The target is the flagellar motor switch protein FliG C-terminal domain-containing protein from the Bacteroidota/Chlorobiota group.

Target sequence: MSSEGTERTAVVLSAIDKVSIAFDLKEEDASLSTDTLLTLMREALVQRIVALLNTNPERLMAILYRIDVSEEQVNEIFSTAMPPDVPDLLADLIIERQLRKAETRRYYKS

Starting minibinder sequence: NEEEEEKKKNKKIIKRLKDFVEKSVKKGVKAGKLAIRMVRVIVALQPKEVQEEVEKYLKKVEKKLAKKQ

The predicted pose of the binder on its target:
Amino acid sequence: MSSEGTERTAVVLSAIDKVSIAFDLKEEDASLSTDTLLTLMREALVQRIVALLNTNPERLMAILYRIDVSEEQVNEIFSTAMPPDVPDLLADLIIERQLRKAETRRYYKS
Amino acid sequence: NEEEEEKKKNKKIIKRLKDFVEKSVKKGVKAGKLAIRMVRVIVALQPKEVQEEVEKYLKKVEKKLAKKQ
């Protein structure tokens, strides 16, 4: 595995960890590939967002504020997306943000 | 009876969503606006009776928030 592949793996695992902690997601089998782990985490995140919308929207609001996603992009999703698409779009926004933050942290640490 | 239990469930959902919006508006205009947007998404998956009742309430809250700006 190349140096870039190892750095990408670390970035993805860091983002998975951050999202899983923020949303209280179940840990997956560590022997799985990073692509599989990311896919499973995304599916769990979508389900958790649906559950929070249905049972505790105040909690979802608090997590979104704390996890440092763009307020503008969150408002845009809730305002313009078709309602059944909202959990998937929020999940993608959250994951994209956490991946970018993890990449930035690794870049400046070298 | 299933019809009566469904109406009770709908009333509970409506009250919960109204309470969420009221609490969020007390926190500020930004929180209130986001709460209104969130509730519109939440009710889209609910029966039409719930959607109509909640939307009527949300429009009243939006008018109040517009006056505060």

Every structure and binding outcome here comes from prediction, not measurement.

## Round 1

Is tyrosine in place of the binder's Phe20 a gain, a loss or a wash?

Result: A large predicted loss. On the binder's first helix, Phe20 rests against the target's Pro57, Glu58 and Met61, whereas the tyrosine variant has no reliable docked model. Tyrosine adds only a hydroxyl, which may be hard to accommodate there. The starting design remains the parent, the best design so far on which each new mutation is made.

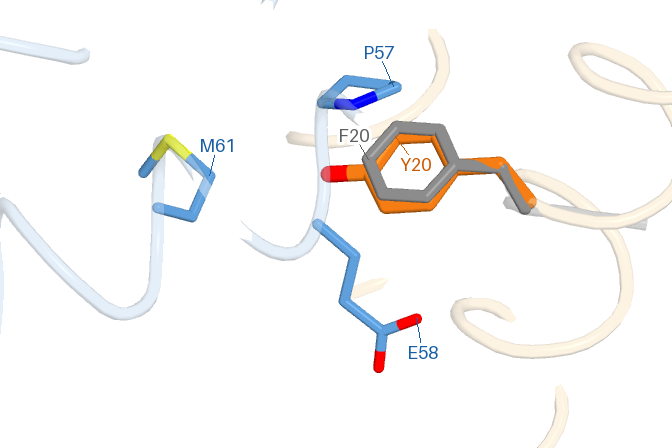
Tyrosine in place of Phe20 near the target's Pro57, Glu58 and Met61, with the old side chain gray, the new one orange and target residues blue. These views use one predicted model apiece and draw its polar contacts as dashes; some don't hold up in repeat predictions, and the text doesn't count them.

## Round 2

Does alanine in place of the binder's Arg37 hurt binding?

Result: Yes, predicted binding suffers. Arg37, on the second helix, lies against the target's Phe78 and hydrogen-bonds to its Ser79. Alanine still touches Phe78 but cannot make the bond. Nearby, binder Leu34 trades target Phe78 for Asn75, and binder Met38 loses target Leu60, so altered packing may add to the cost. The parent stays.

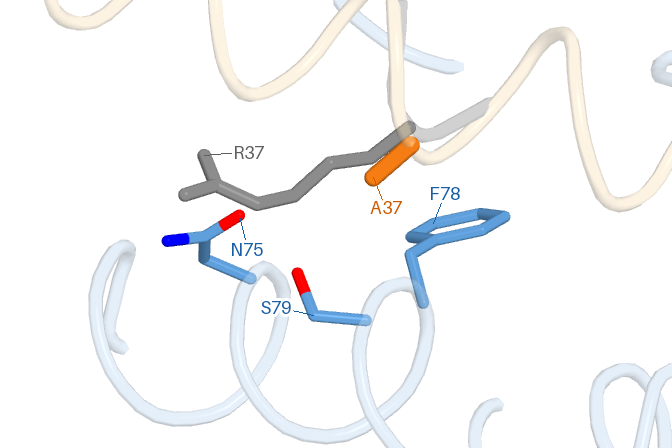
Alanine in place of Arg37, with the target's Asn75, Phe78 and Ser79.

## Round 3

Does leucine in place of the binder's Arg16 make it a weaker binder?

Result: No, predicted binding is essentially unchanged. From the first helix, Arg16 hydrogen-bonds to the backbone of the target's Asn54, while leucine leans on the target's Thr55 and Pro57. The new packing seems to offset the lost bond, and the parent keeps arginine.

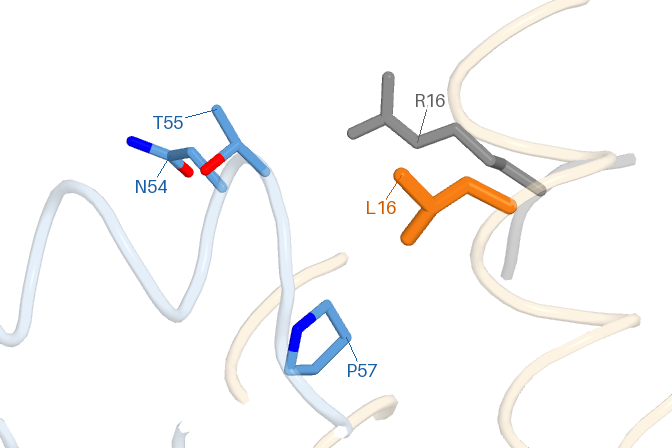
Leucine in place of Arg16, with the target's Asn54, Thr55 and Pro57.

## Round 4

Does arginine in place of the binder's Leu34 leave binding better or worse than the parent's?

Result: Far worse, by prediction. Leu34, on the second helix, meets the target's Met61 and Phe78. With arginine, the binder cannot be placed dependably. A long, charged side chain probably suits these two hydrophobic partners poorly, and leucine stays.

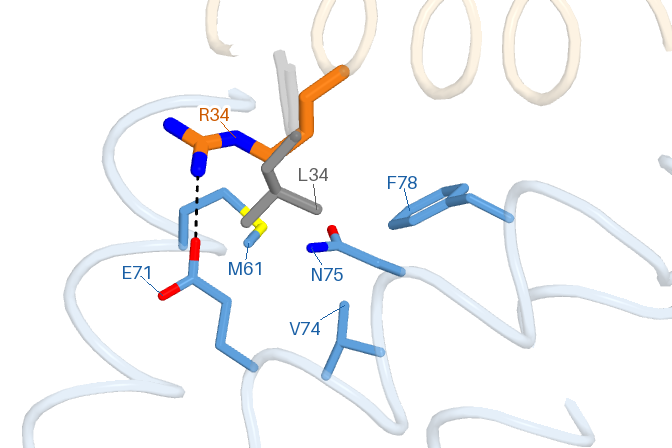
Arginine in place of Leu34, with the target's Met61, Glu71, Val74, Asn75 and Phe78.

## Round 5

Rate tyrosine in place of the binder's Arg16 together with valine in place of its Arg37: helps, hurts or neutral?

Result: The pair hurts predicted binding. Tyr16 shifts the backbone hydrogen bond from target Asn54 to Thr55 and touches Thr55 and Pro57. Val37 contacts target Phe78 and Ser79 but loses the hydrogen bond to the serine. That echoes round 2, although neither mutation is isolated here. Both are dropped.

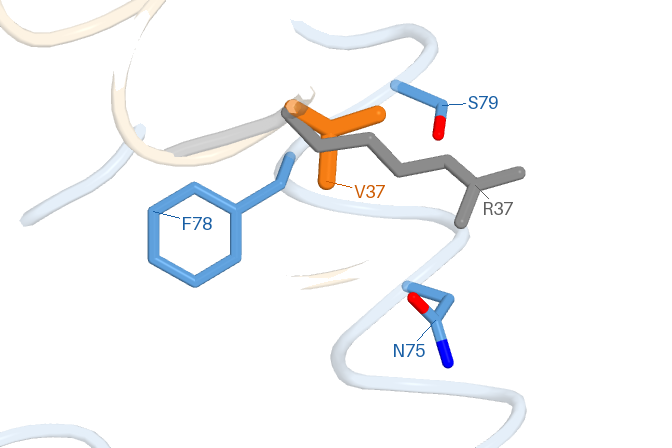
Valine in place of Arg37, with the target's Asn75, Phe78 and Ser79.

## Round 6

How does a binder with tyrosine in place of Phe20 and lysine in place of Arg37 compare with the parent?

Result: It is predicted to bind much more weakly. No trustworthy complex emerges, so the new contacts are unknown. Tyrosine alone causes a similar loss in round 1 and could account for this one, leaving lysine's effect unresolved. The parent stands.

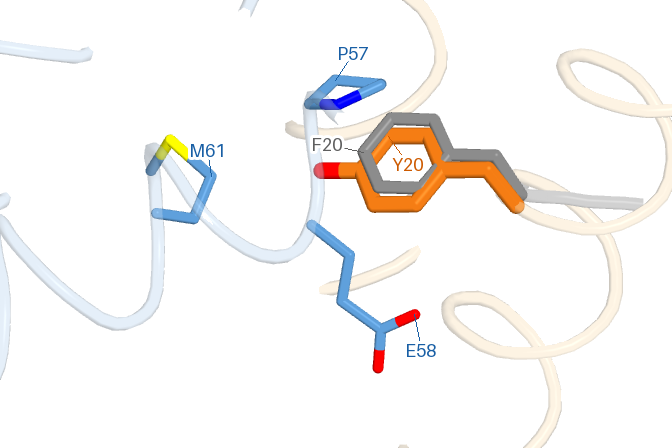
Tyrosine in place of Phe20, with the target's Pro57, Glu58 and Met61.

## Round 7

Is lysine in place of the binder's Arg37, on its own, a gain, a loss or a wash?

Result: A predicted gain. Lysine keeps the contact with target Phe78 and hydrogen-bonds to target Asn75 instead of Ser79. Its carbon chain can lie along the ring while its amine reaches a polar partner, a combination that alanine and valine lack and that arginine may fit less neatly. Lys37 joins the parent.

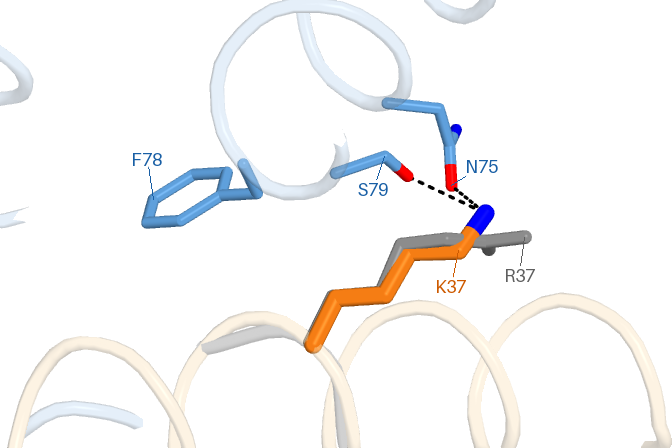
Lysine in place of Arg37, with the target's Asn75, Phe78 and Ser79.

## Round 8

Does arginine in place of the binder's Ala31 hurt binding?

Result: No, it is predicted to help. Ala31, on the second helix, only grazes the target's Met61. Arginine lies against both Met61 and target Tyr65, and binder Leu34 also gains contact with Tyr65. The longer side chain appears to widen the interface, and Arg31 is carried forward.

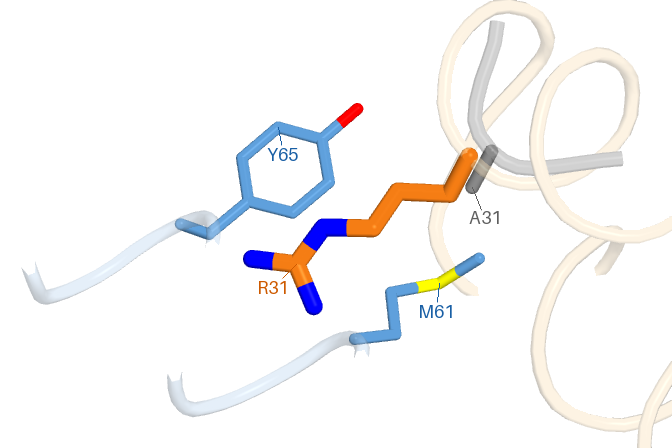
Arginine in place of Ala31, with the target's Met61 and Tyr65.

## Round 9

Does alanine in place of the binder's Ser24 weaken binding?

Result: No, modelled binding is about the same. Either residue at this first-helix position just brushes the target's Met61, suggesting that the serine hydroxyl adds little to the interface. The parent keeps Ser24.

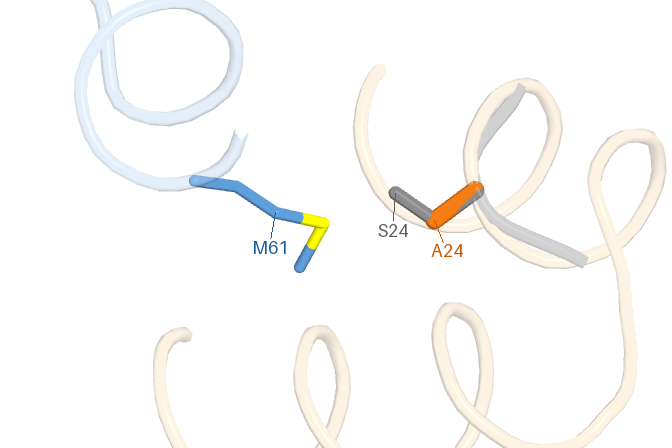
Alanine in place of Ser24, with the target's Met61.

## Round 10

With tyrosine in place of Arg31 and proline in place of Leu34, does the binder fare better or worse than the parent?

Result: Predicted binding is far worse. In the parent, Arg31 touches target Met61 and Tyr65, while Leu34 reaches those two plus Val74, Asn75 and Phe78. The variant has no convincing placement. Proline tends to disrupt helices and is the likelier cause, but the two effects cannot be separated. Neither mutation is kept.

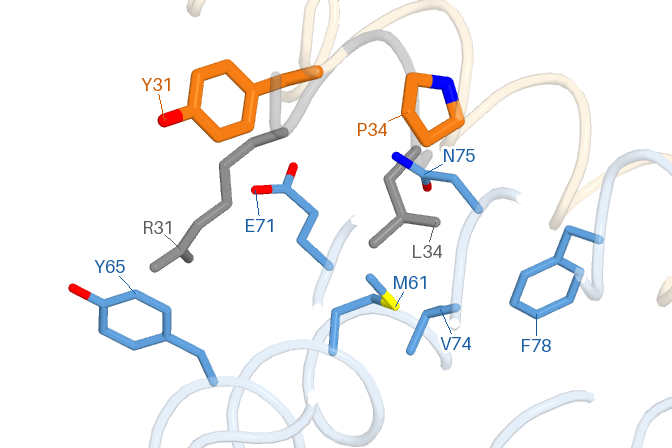
Tyrosine in place of Arg31 and proline in place of Leu34, with the target's Met61, Tyr65, Glu71, Val74, Asn75 and Phe78.

## Round 11

Rate leucine in place of the binder's Phe20: helps, hurts or neutral?

Result: It hurts predicted binding badly. Phenylalanine covers the target's Pro57, Glu58 and Met61, and with leucine the docking becomes uncertain. Hydrophobicity alone seems insufficient, and the ring's size and flat shape probably matter. Phe20 stays.

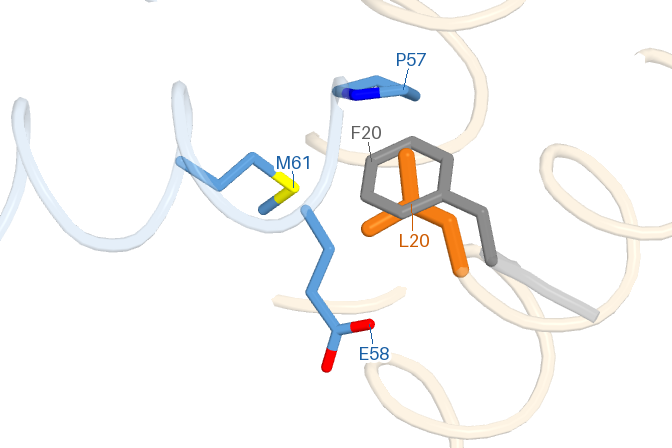
Leucine in place of Phe20, with the target's Pro57, Glu58 and Met61.

## Round 12

How does a binder with valine in place of Arg31 and leucine in place of Ala35 compare with the parent?

Result: It is expected to bind far more weakly. Ala35, on the second helix, lightly touches target Met61, which Arg31 contacts along with target Tyr65. Valine may fall short of these partners, or leucine may crowd Met61. Without a reliable model or single mutations, the cause stays open, and both are discarded.

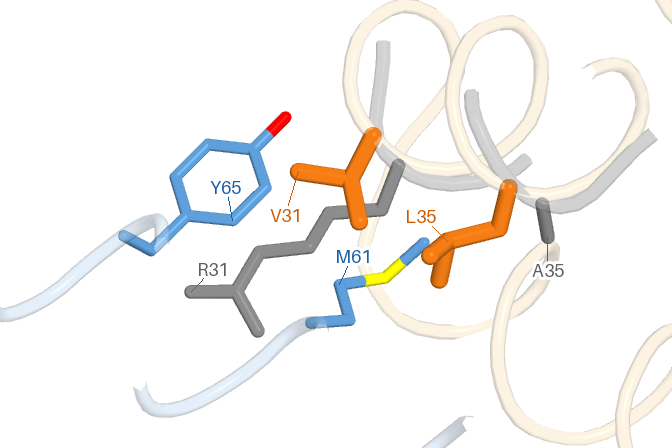
Valine in place of Arg31 and leucine in place of Ala35, laid onto the parent's pose beside the target's Met61 and Tyr65.

## Round 13

Is phenylalanine in place of the binder's Leu45 a gain, a loss or a wash?

Result: A wash, as computed. Leu45, at the end of the second helix, makes no consistent target contact, while phenylalanine reaches the target's Pro83 and Pro84. The contacts do not explain why this extra packing brings no benefit. Leu45 remains.

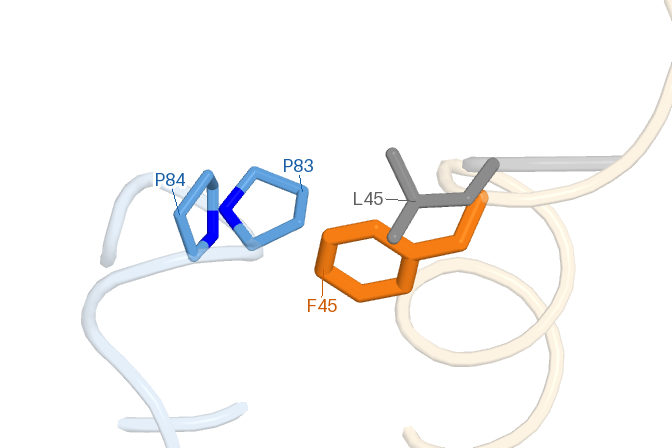
Phenylalanine in place of Leu45, with the target's Pro83 and Pro84.

## Round 14

Does isoleucine in place of the binder's Leu34 hurt binding?

Result: Yes, predicted binding suffers greatly. Leucine spans the target's Met61, Tyr65, Val74, Asn75 and Phe78. Isoleucine retains only Met61 and picks up target Glu71. The two residues are isomers, so shape is the likely issue: isoleucine branches closer to the backbone. The parent keeps leucine.

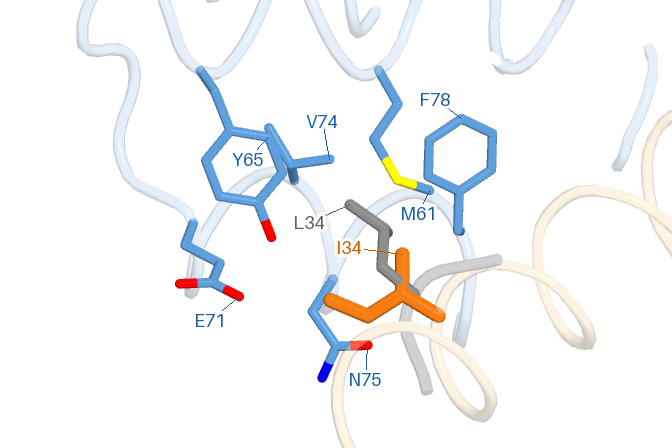
Isoleucine in place of Leu34, with the target's Met61, Tyr65, Glu71, Val74, Asn75 and Phe78.

## Round 15

Does tyrosine in place of Phe20 weaken a binder that now carries Arg31 and Lys37?

Result: Yes, it is predicted to be much weaker. Tyr20 touches target Pro57 and Glu58 but loses Met61. Binder Arg31 and Leu34 both lose target Tyr65, and Leu34 also loses target Val74. One hydroxyl thus appears to disturb the seating of the neighbouring helix too. Phe20 is retained.

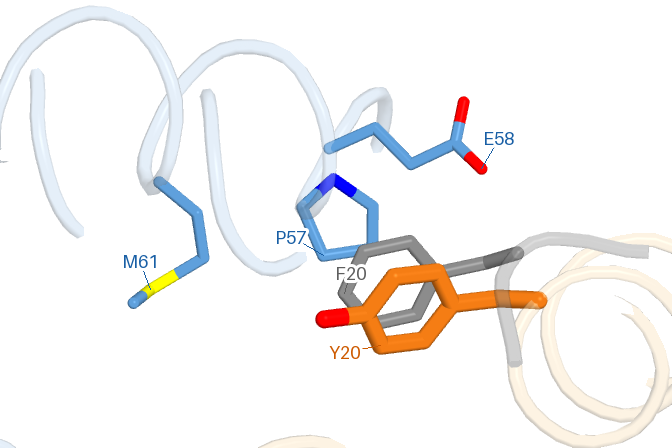
Tyrosine in place of Phe20, with the target's Pro57, Glu58 and Met61.

## Round 16

With methionine in place of Arg16 and lysine in place of Gln46, does the binder fare better or worse than the parent?

Result: Predicted binding is better. In this parent Arg16 only skims target Asn54, whereas methionine settles against target Thr55 and Pro57. Gln46, in a binder loop, has no lasting target contact, but lysine there hydrogen-bonds to Asn54. Binder Lys37 loses its contact with target Phe78. Either mutation or both could supply the gain, and both enter the parent.

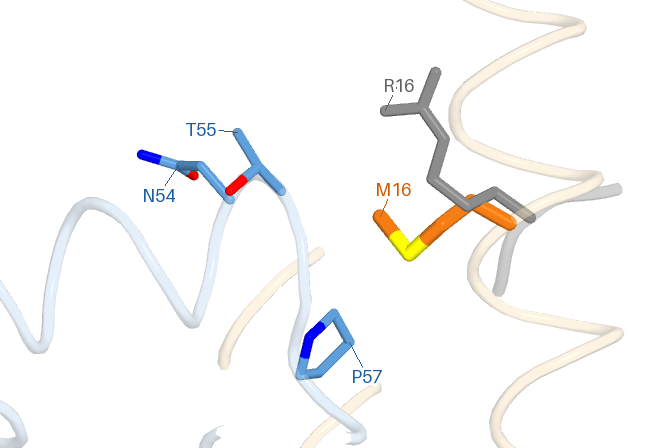
Methionine in place of Arg16, with the target's Asn54, Thr55 and Pro57.

## Round 17

Rate asparagine in place of the binder's Leu17: helps, hurts or neutral?

Result: Neutral in the prediction. Leu17, on the first helix, scarcely reaches target Pro57, and asparagine makes no persistent contact. Meanwhile binder Met16 gains target Asn54, and binder Arg31 gains target Met61. Position 17 seems to contribute little directly, and Leu17 stays.

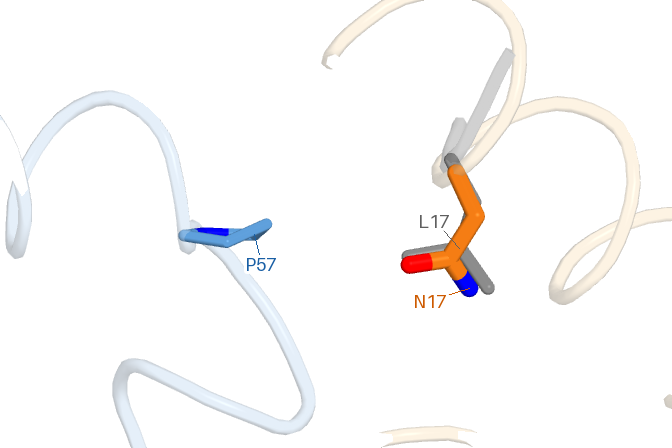
Asparagine in place of Leu17, with the target's Pro57.

## Round 18

How does a binder with leucine in place of Met38 compare with the parent?

Result: It is predicted to bind more weakly. From the second helix, Met38 nestles among the target's Pro57, Leu60, Met61 and Phe78. Leucine keeps the last two but exchanges the first two for target Leu53. New contacts elsewhere, including a hydrogen bond from binder Arg31 to target Tyr65, do not compensate. Methionine's flexible, unbranched chain probably fits better, and it is kept.

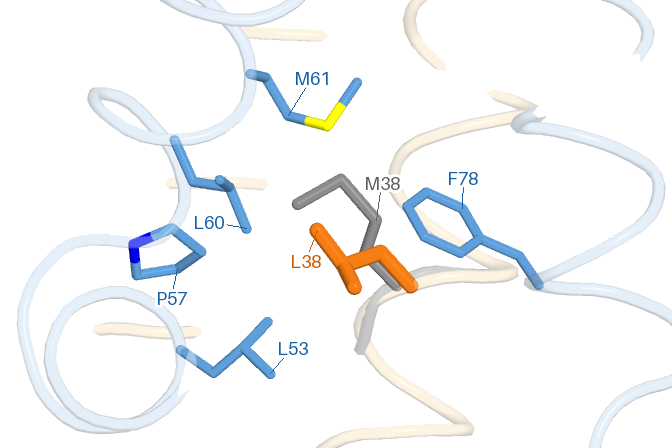
Leucine in place of Met38, with the target's Leu53, Pro57, Leu60, Met61 and Phe78.

## Round 19

Is lysine in place of the binder's Arg31 a gain, a loss or a wash?

Result: A predicted wash. In this parent Arg31 rests on target Tyr65, while lysine touches both Tyr65 and target Met61. Either long, positively charged side chain appears adequate, and arginine remains.

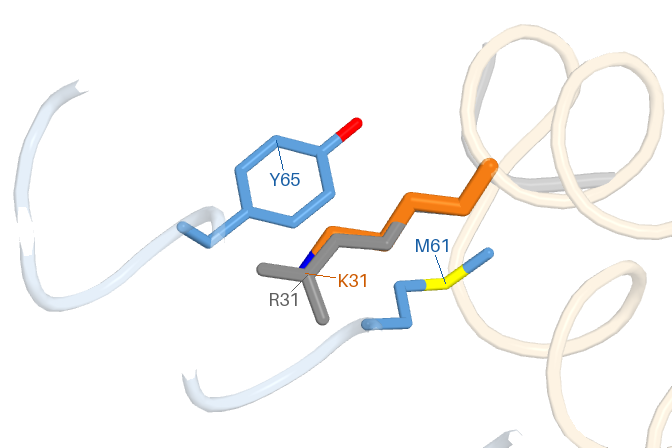
Lysine in place of Arg31, with the target's Met61 and Tyr65.

## The design and its lessons

The best design overall comes from round 16: NEEEEEKKKNKKIIKMLKDFVEKSVKKGVKRGKLAIKMVRVIVALKPKEVQEEVEKYLKKVEKKLAKKQ

It carries methionine in place of Arg16, arginine in place of Ala31, lysine in place of Arg37 and lysine in place of Gln46. It is predicted to bind far better than the start, with a confidently modelled interface.

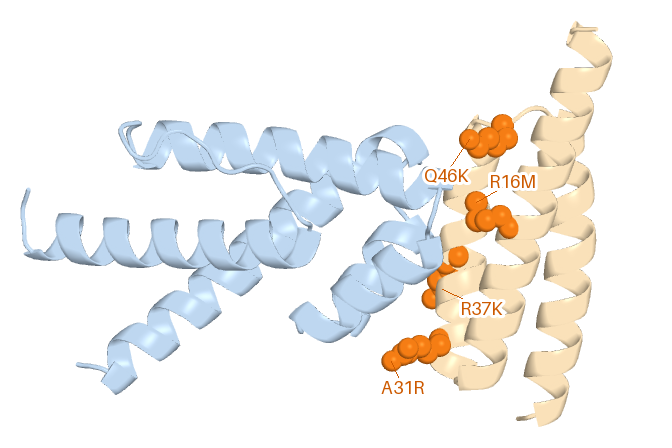
The final complex, with the target pale blue, the binder pale orange and side chains that differ from the start as orange spheres.

The predictions favor a precisely shaped hydrophobic core on the binder: Phe20 against target Pro57, Glu58 and Met61; Leu34 against target Met61, Val74 and Asn75; and Met38 among target Pro57, Leu60, Met61 and Phe78. Binder Val41, Ile42 and Ala44 extend the packing to target Leu53, Pro83 and Val86, and binder Lys23 forms a salt bridge with target Glu58, though these four positions go untested.

Around that core, the predictions favor long, flexible binder side chains: arginine or lysine at 31 to reach target Tyr65, and lysine at 37 to hydrogen-bond with target Asn75 and Ser79. Met16 and Lys46 are favored as a pair, engaging target Asn54, Thr55 and Pro57.

The binder mutations they disfavor are tyrosine or leucine at 20, arginine, isoleucine and probably proline at 34, leucine at 38, and short nonpolar side chains at 37. In the core, even a close chemical relative is predicted to cost binding.